Designing a Minibinder for Ribosomal Protein S6

The target is 30S ribosomal protein S6 from Mucoromycota, a component of the small ribosomal subunit. The sequence used here may cover just one domain.

Target sequence: MVFYELFCISRTRLVEANLKDLVKQTSLIVMNKGGVVRNLKPMGEKQLPYRIRKHQEYHVQGYQWLMQFDANPTVVNEINKKLKIDPRVLRHAVIRLGSKLEDVVVSAEKTGTRV

Starting binder, 87 residues long: SPARLARARAEAERIIEALRRELGLPPLPYELEAEEDPDGTDGPEPEILFHLVVVPPGSGVVYMLLDAPIQVFAEQVRRMLEAIRAQ

A model of the two together, with the target as the first chain:
């Protein structure tokens, strides 16, 4: 188990139930693979520091939310694949927080940290 | 484009330094890379993704941000640095 934090920017103008469904689907990826969701934090609708073009539209605001979770590193790949194709998601990223250096070698296959 | 990546890296470095100072942290060694995402072309150019690795001196502990677009970078760096400060 590795400790991660997801930060996600969702499009505005989603019905509340639809946004909750996106968050639920994302958390289920973690739990269905034996992980633990520690926290879900809504951060509200905010102006973006840079506008985003997605699906041929420009977005200057987005609804921001966080999920802190413990999971196997392979779960992050599944989350990234889901959120990259989901039309409700504008941008996202995952932090790996405070792992021992030896544990990083196993999960660094996609990083580019070999400098 | 190498020039585009160099400008993006410089902006990311300014963000890291500004946040480090805001949070009252000493200089921290880090590795920062920027690369174009070939799958992320909803516009005329590929999106740039950042990778950041911080290993606080003497800790044996690593913090990583992977595949981060510029729009999420500042918030993610802030949260990483807050986690480092809390250690």
């Amino acid at each position: 188990m590795v400790f991660y934090e997801l930060f996600c920017i969702s499009r505005t103008r989603l019905v509340e139930a639809n946004l909750k469904d996106l968050v639920k689907q994302t958390s289920l990826i973690v739990m269905n693979k034996g992980g633990v969701v520690r926290n879900l934090k809504p951060m509200g609708e905010k102006q973006l520091p840079y506008r985003i073009r997605k699906h041929q539209e420009y977005h200057v605001q987005g609804y921001q939310w966080l999920m802190q979770f413990d999971a196997n590193p392979t779960v992050v790949n599944e989350i990234n694949k889901k959120l990259k194709i989901d039309p409700r998601v504008l941008r996202h990223a995952v932090i790996r927080l405070g792992s021992k250096l030896e544990d990083v070698v196993v999960s660094a296959e996609k990083t580019g940290t070999r400098v | 484009s190498p020039a585009r990546l160099a400008r993006a890296r410089a902006e990311a470095e300014r963000i890291i330094e500004a946040l480090r100072r805001e949070l009252g942290l000493p200089p921290l060694p880090y590795e920062l890379e920027a690369e174009e995402d070939p799958d992320g072309t909803d516009g005329p150019e590929p999106e740039i993704l950042f990778h950041l690795v911080v290993v606080p001196p003497g800790s044996g502990v690593v913090y990583m941000l992977l595949d981060a677009p510029i729009q999420v970078f500042a918030e993610q760096v802030r949260r990483m640095l807050e986690a480092i400060r809390a250690q």

The site centers on the target's beta sheet. The binder's third strand pairs with the target's backbone around Arg96 to Ser99, while its second helix lies across target residues Phe7, Ile9, Ala93 and Ile95. Further contacts reach the target's stretch from Tyr50 to His55 and its positively charged Lys84 and Arg91.

Every structure and binding effect described here is computed, and none has been measured. Each round makes one swap in the best design so far and compares the variant with that design.

Q: Binder Asp67, on the third strand, only grazes target His92. What does D67P do?

A: Computed binding goes down sharply, and the variant cannot be placed reliably on the target. Proline lacks a backbone NH and restricts backbone angles, so it probably distorts the strand that pairs with the target. Asp67 stays.

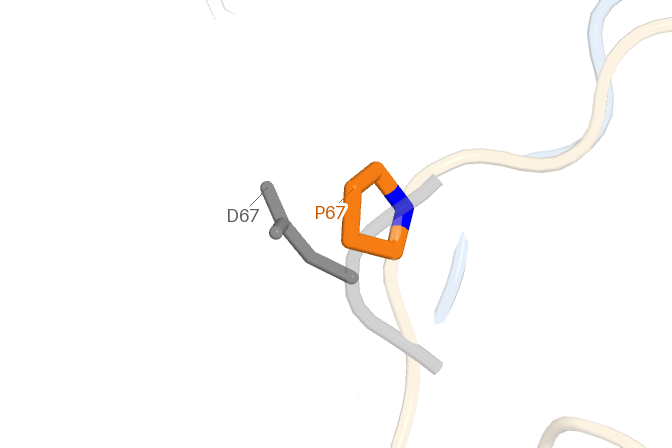
D67P laid onto the earlier design's pose, with the old side chain gray and the new one orange; target residues, blue in these close-ups, are too distant to appear here. Only one of the repeated predictions is pictured each time, with dashes for its possible hydrogen bonds; only those that persist from model to model count as bonds in the text.

Q: Binder Val53, on the second strand, has no lasting contact with the target. How does the longer side chain of V53L fare?

A: It scores about level with the starting design. Leu53 finds no regular partner either, although binder Val72 gains contact with target Ala93. The position seems to have room for an extra carbon but no use for it, and Val53 stays.

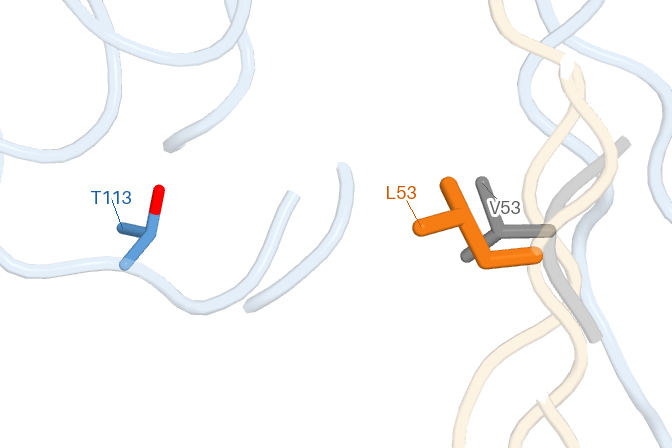
V53L, shown with target Thr113.

Q: Binder Val72, on the second helix, sits against target Phe7, Ile9, Arg91 and His92. What follows from V72A?

A: The variant scores far below the starting design and has no dependable bound pose. Alanine lacks both of valine's branching methyl groups, which likely leaves a gap between the binder's helix and the target's sheet. The swap is dropped.

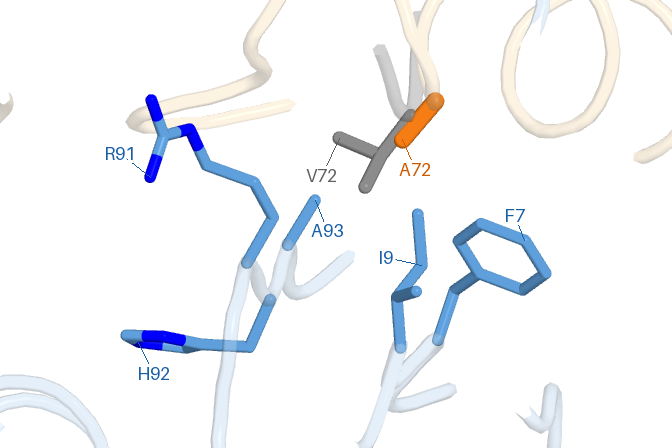
V72A among target Phe7, Ile9, Arg91, His92 and Ala93.

Q: Binder Glu11, on the first helix, rests against target Tyr50 and hydrogen-bonds to it. What happens when E11Y puts a ring there?

A: The swap is predicted to weaken binding greatly. Tyr11 still touches Tyr50, but the hydrogen bond is gone. This suggests that glutamate's role as an acceptor is worth more here than contact between two rings. Glu11 stays.

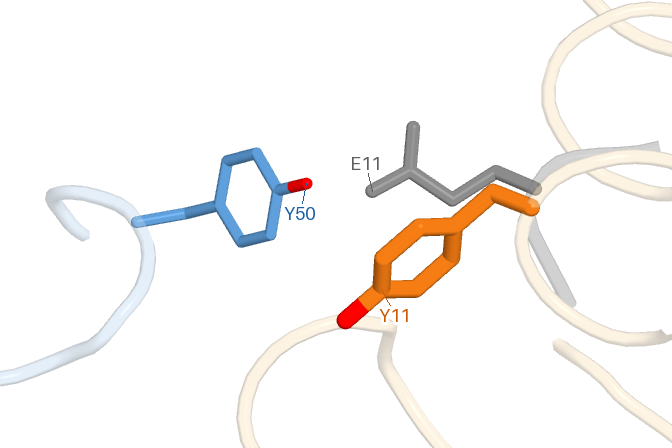
E11Y beside target Tyr50.

Q: Binder Val61, in the loop leading into the third strand, touches target Gly98. What does V61L change?

A: Computed binding goes up by a wide margin. Leu61 keeps the contact with Gly98 and also reaches target Lys100. Its longer nonpolar side chain may cover this surface better, since glycine leaves the backbone accessible and lysine has a hydrocarbon stem. This variant becomes the best design so far.

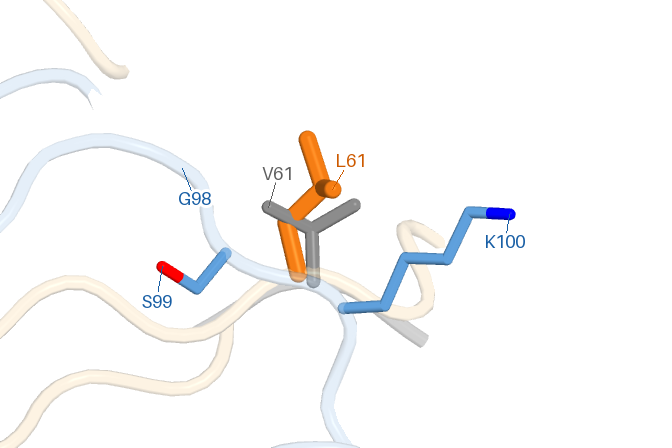
V61L with target Gly98, Ser99 and Lys100.

Q: Binder Arg79, on the second helix, touches the target's Glu5 and Leu66. It forms a salt bridge with Glu5 but also lies near the like charge of target Lys41. How does R79L do?

A: It scores far below the best design so far. Leu79 holds no consistent contact with the target. Any relief from repulsion by Lys41 is apparently outweighed by losing arginine's reach and salt bridge, so Arg79 is kept.

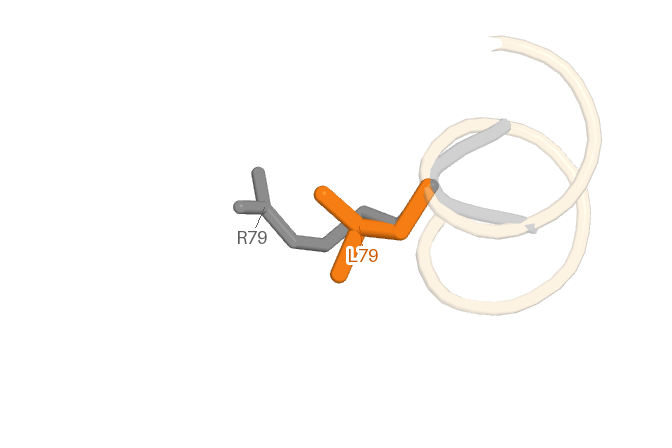
R79L, with the old binder laid onto the new pose and no target residue near enough to draw.

Q: Binder Leu65, on the third strand, lightly brushes target Ala93, Val94 and Ile95. What comes of L65Y?

A: Predicted binding falls steeply, and no trustworthy pose emerges. One possibility is that the large, rigid ring cannot fit where the two strands meet, though without a pose this remains a guess. Leu65 stays.

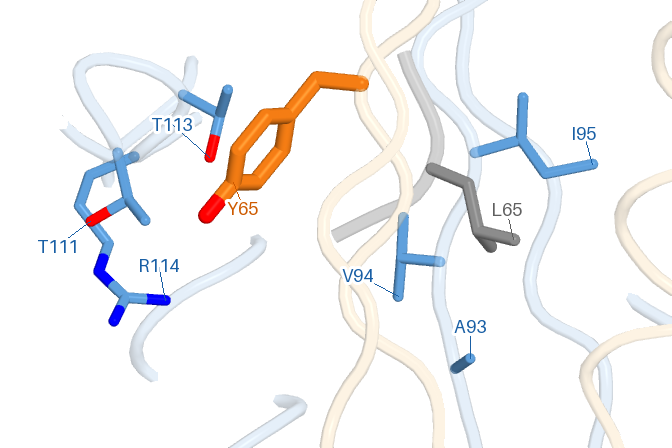
L65Y laid onto the earlier design's pose, near target Ala93, Val94, Ile95, Thr111, Thr113 and Arg114.

Q: Binder His51, on the second strand, makes only glancing contact with target Arg114. What is the effect of H51A?

A: The swap is predicted to weaken binding severely, and the binder's placement becomes uncertain. So faint a contact does not explain the loss. Histidine may help support the binder's own structure, and it is retained.

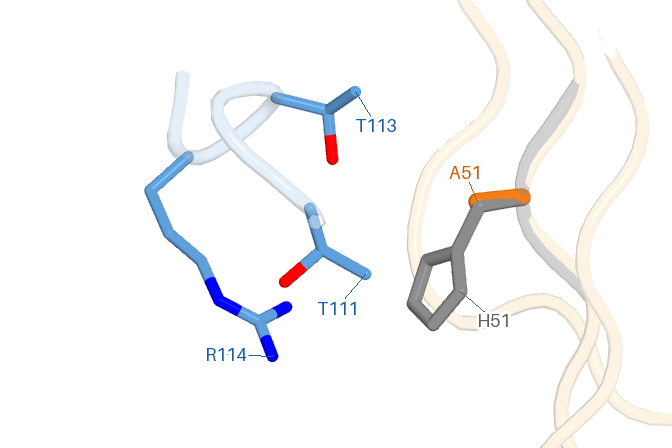
H51A laid onto the earlier design's pose, near target Thr111, Thr113 and Arg114.

Q: Binder Gln76, on the second helix, lies against target Phe7, Ala93 and Ile95 and hydrogen-bonds to the backbone of Ala93. How does Q76M compare?

A: It scores above the best design so far. Met76 gives up the hydrogen bond, keeps those neighbors and adds target Val94. Elsewhere, binder Leu66 gains contact with Val94 and binder Glu33 forms a salt bridge with target Arg114, while binder Gly60 and Gln71 lose hydrogen bonds to the target's backbone at Leu101 and Arg51, respectively. A flexible nonpolar chain probably suits this hydrophobic patch better than an amide. Met76 is carried forward alongside Leu61.

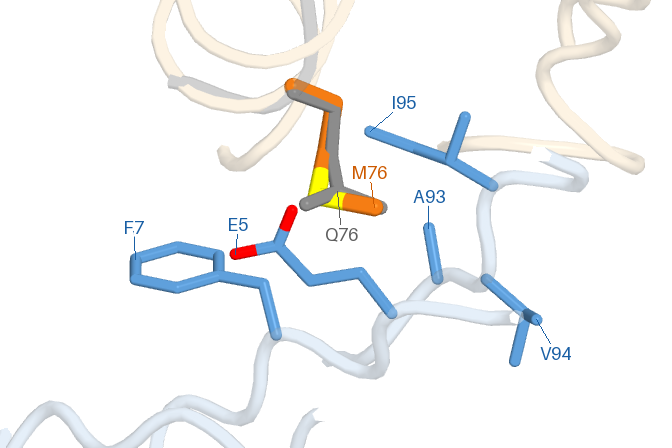
Q76M with target Glu5, Phe7, Ala93, Val94 and Ile95.

Q: In this updated design, binder His51 rests against target Arg114. What happens when H51E brings in a negative charge?

A: Computed binding goes down. Glu51 forms a salt bridge with Arg114, but binder Glu33 and Glu35 lose theirs. Binder Met64 also trades target Val104 for Arg114, and binder Gly60 regains its backbone bond to target Leu101. The new acid seems to compete for an arginine that already has partners. His51 stays.

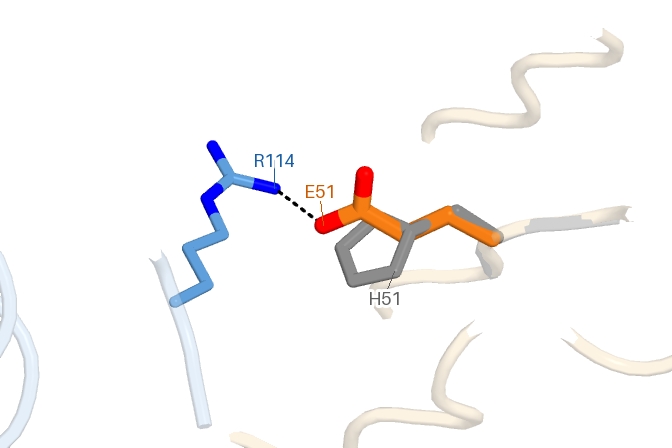
H51E beside target Arg114.

Q: Binder Gly60, in the loop before the third strand, just skims target Ser99 and Lys100. What does adding a side chain with G60Q do?

A: Predicted binding is essentially unchanged. Gln60 makes only marginal contact with target Ser99, Lys100 and Leu101, so the added atoms probably remain mostly in solvent. Gly60 is kept.

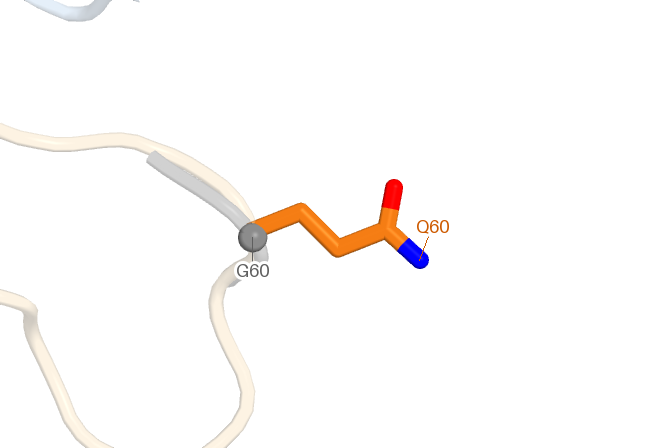
G60Q, with no target residue close enough to be shown.

Q: Binder Asp42, in a loop, touches target Lys54 and His55 and hydrogen-bonds to the target's backbone at His55 and Gln56. Where does D42Y land?

A: It scores about the same as the best design so far. Tyr42 loses those hydrogen bonds and lies against target Lys54, Lys84 and Arg91, while binder Asp39 and Thr41 also settle against Lys84. The new packing may simply offset the lost bonds. The swap is not adopted.

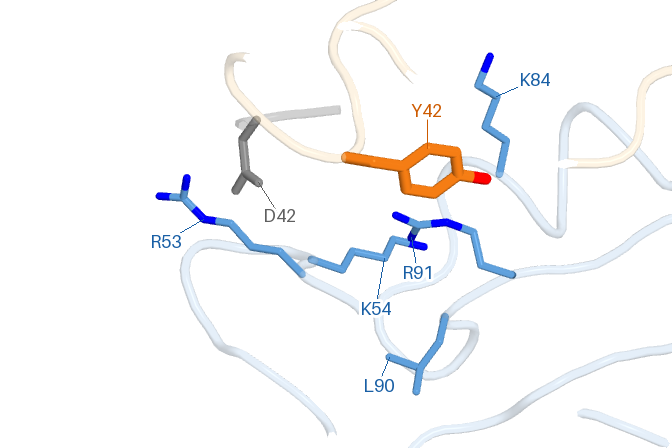
D42Y, with the old binder laid onto the new pose, among target Arg53, Lys54, Lys84, Leu90 and Arg91.

Q: In the current model, binder Leu61 has target Gly98 as its steady neighbor. What results from L61R?

A: The swap is predicted to weaken binding. Arg61 touches target Gly98 and Lys100 and hydrogen-bonds to the backbone of Gly98, and binder Gly60 and Gln71 recover their hydrogen bonds. However, binder Leu66 loses its backbone bond and packing with target Val94, and binder Glu33 loses its salt bridge to target Arg114. Those losses, perhaps with the cost of a positive charge near Lys100, appear to outweigh the gains. Leu61 stays.

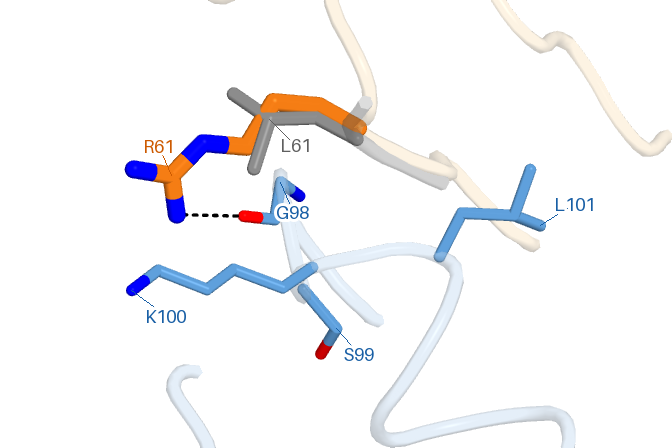
L61R with target Gly98, Ser99, Lys100 and Leu101.

Q: Binder Met76 lies across target Phe7, Ala93, Val94 and Ile95. How does M76I, another nonpolar choice, fare?

A: It scores below the best design so far. Ile76 keeps the other neighbors but no longer reaches Val94. Binder Val72 and Glu75 gain contact with target Ala93 and Met43, respectively, while binder Asp42 loses its bond to target Gln56. Methionine's length and flexibility seem to matter as well as its nonpolar character, so Met76 remains.

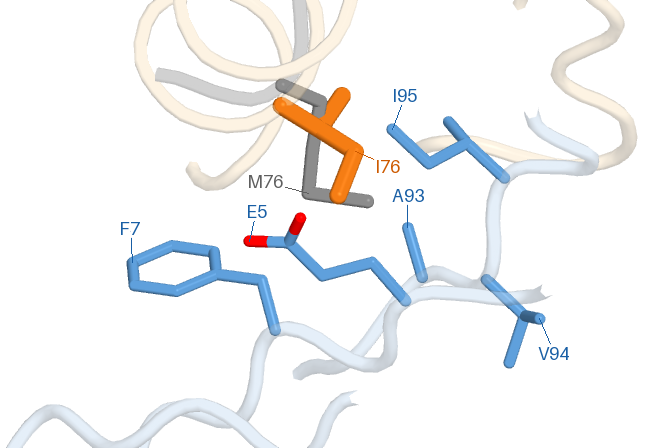
M76I with target Glu5, Phe7, Ala93, Val94 and Ile95.

Q: Binder Asp39, in a loop, forms a salt bridge with target Lys84. What does lengthening it with D39E do?

A: Computed binding holds roughly steady. Glu39 makes the same salt bridge, and the loop and the flexible lysine can presumably absorb the extra length. Asp39 stays.

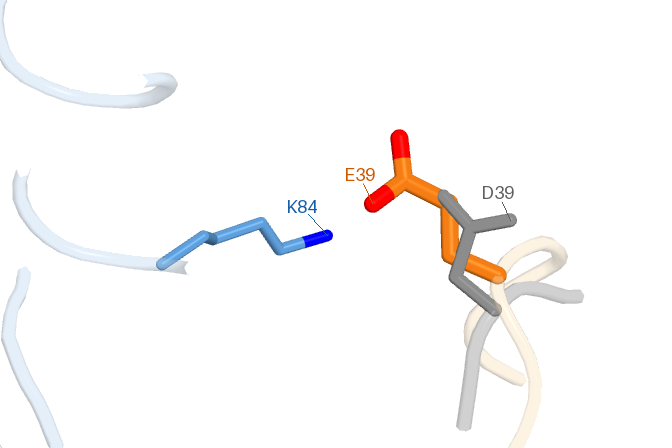
D39E beside target Lys84.

Q: Binder Asp42 still touches target Lys54 and His55 and bonds to the target's backbone at His55 and Gln56. What about D42E, which keeps the charge?

A: The variant scores on a par with the best design so far. Glu42 retains the Lys54 contact and the hydrogen bond to His55, but not the bond to Gln56. Since tyrosine also makes little difference, the exact contacts here appear to be negotiable. Asp42 is kept.

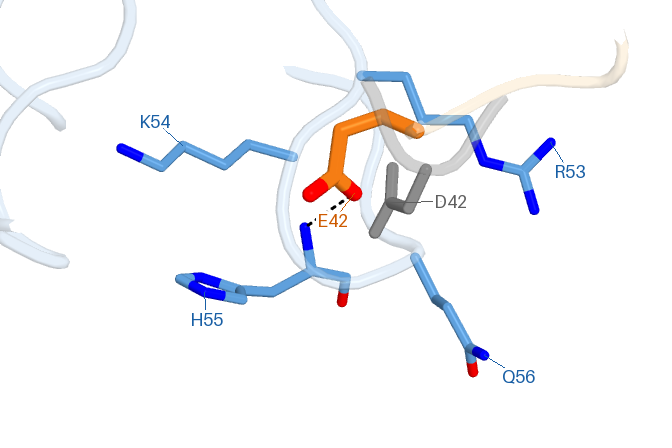
D42E with target Arg53, Lys54, His55 and Gln56.

Q: Binder Met80, on the second helix, leans on target Ile95. What is the outcome of M80I?

A: Little changes in predicted binding. Ile80 also touches Ile95, while binder Val72 gains target Ala93 and binder Met76 loses target Val94. Either nonpolar side chain seems able to cover this spot, and Met80 stays.

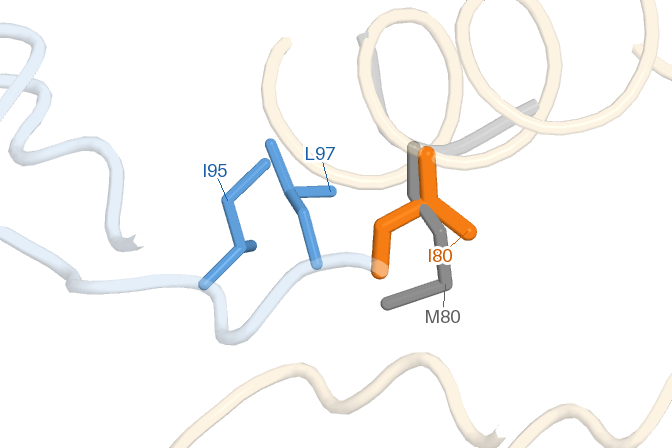
M80I with target Ile95 and Leu97.

Q: Binder Val72 now sits against target Phe7, Ile9 and Arg91. What happens when V72N makes it polar?

A: Computed binding stays about where it is. Asn72 hydrogen-bonds to the backbone of Phe7 and touches target Phe7, His92 and Ala93. Binder Gln71 trades contact with target Arg91 for a hydrogen bond to target Arg51, and binder Asp39 and Asp42 gain packing with target Lys84 and Arg53, respectively. Unlike alanine, asparagine is near valine in size, and its hydrogen bond may repay the cost of burying an amide. Val72 is kept.

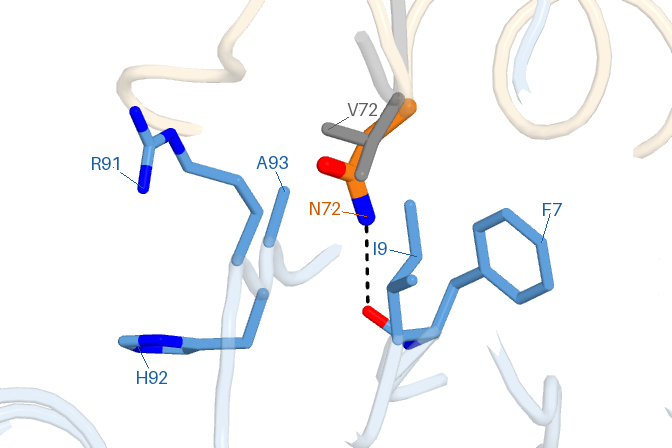
V72N among target Phe7, Ile9, Arg91, His92 and Ala93.

The best design overall carries V61L and Q76M, and its predicted binding is far stronger than that of the starting design. Its interface is modelled with confidence.

Final sequence: SPARLARARAEAERIIEALRRELGLPPLPYELEAEEDPDGTDGPEPEILFHLVVVPPGSGLVYMLLDAPIQVFAEMVRRMLEAIRAQ

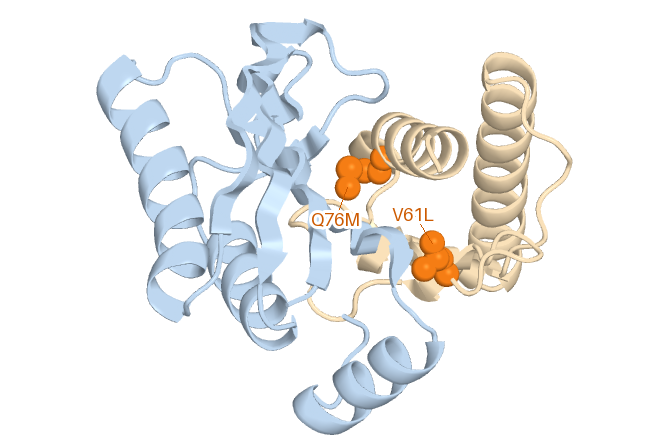
The whole final complex, with the target pale blue, the binder pale orange and the side chains changed by V61L and Q76M as orange spheres.

The predictions favor a binder that extends the target's sheet with a strand and covers its face with a helix. Binder Val62, Met64 and Leu66 supply the backbone pairing along target Val94 to Ser99. Just ahead of that strand, at binder position 61, leucine does better than valine or arginine. On the helix, position 76 favors long, flexible, nonpolar methionine over glutamine or isoleucine against target Phe7 and Ala93 to Ile95. Position 72 appears to need the bulk of valine or asparagine.

Around this core, the predictions favor matched polar partners: binder Arg79 for target Glu5, binder Glu11 for target Tyr50, and binder His51 beside target Arg114, leaving that arginine's charge to binder Glu33 and Glu35. Binder positions 39, 42, 53, 60 and 80 tolerate the swaps tried without a predicted gain. The changes to avoid most are proline at 67, tyrosine at 65 or 11, alanine at 51 or 72, and leucine at 79. Several of these replace residues that hardly meet the target, so light contact in a model does not mean a position is free to change.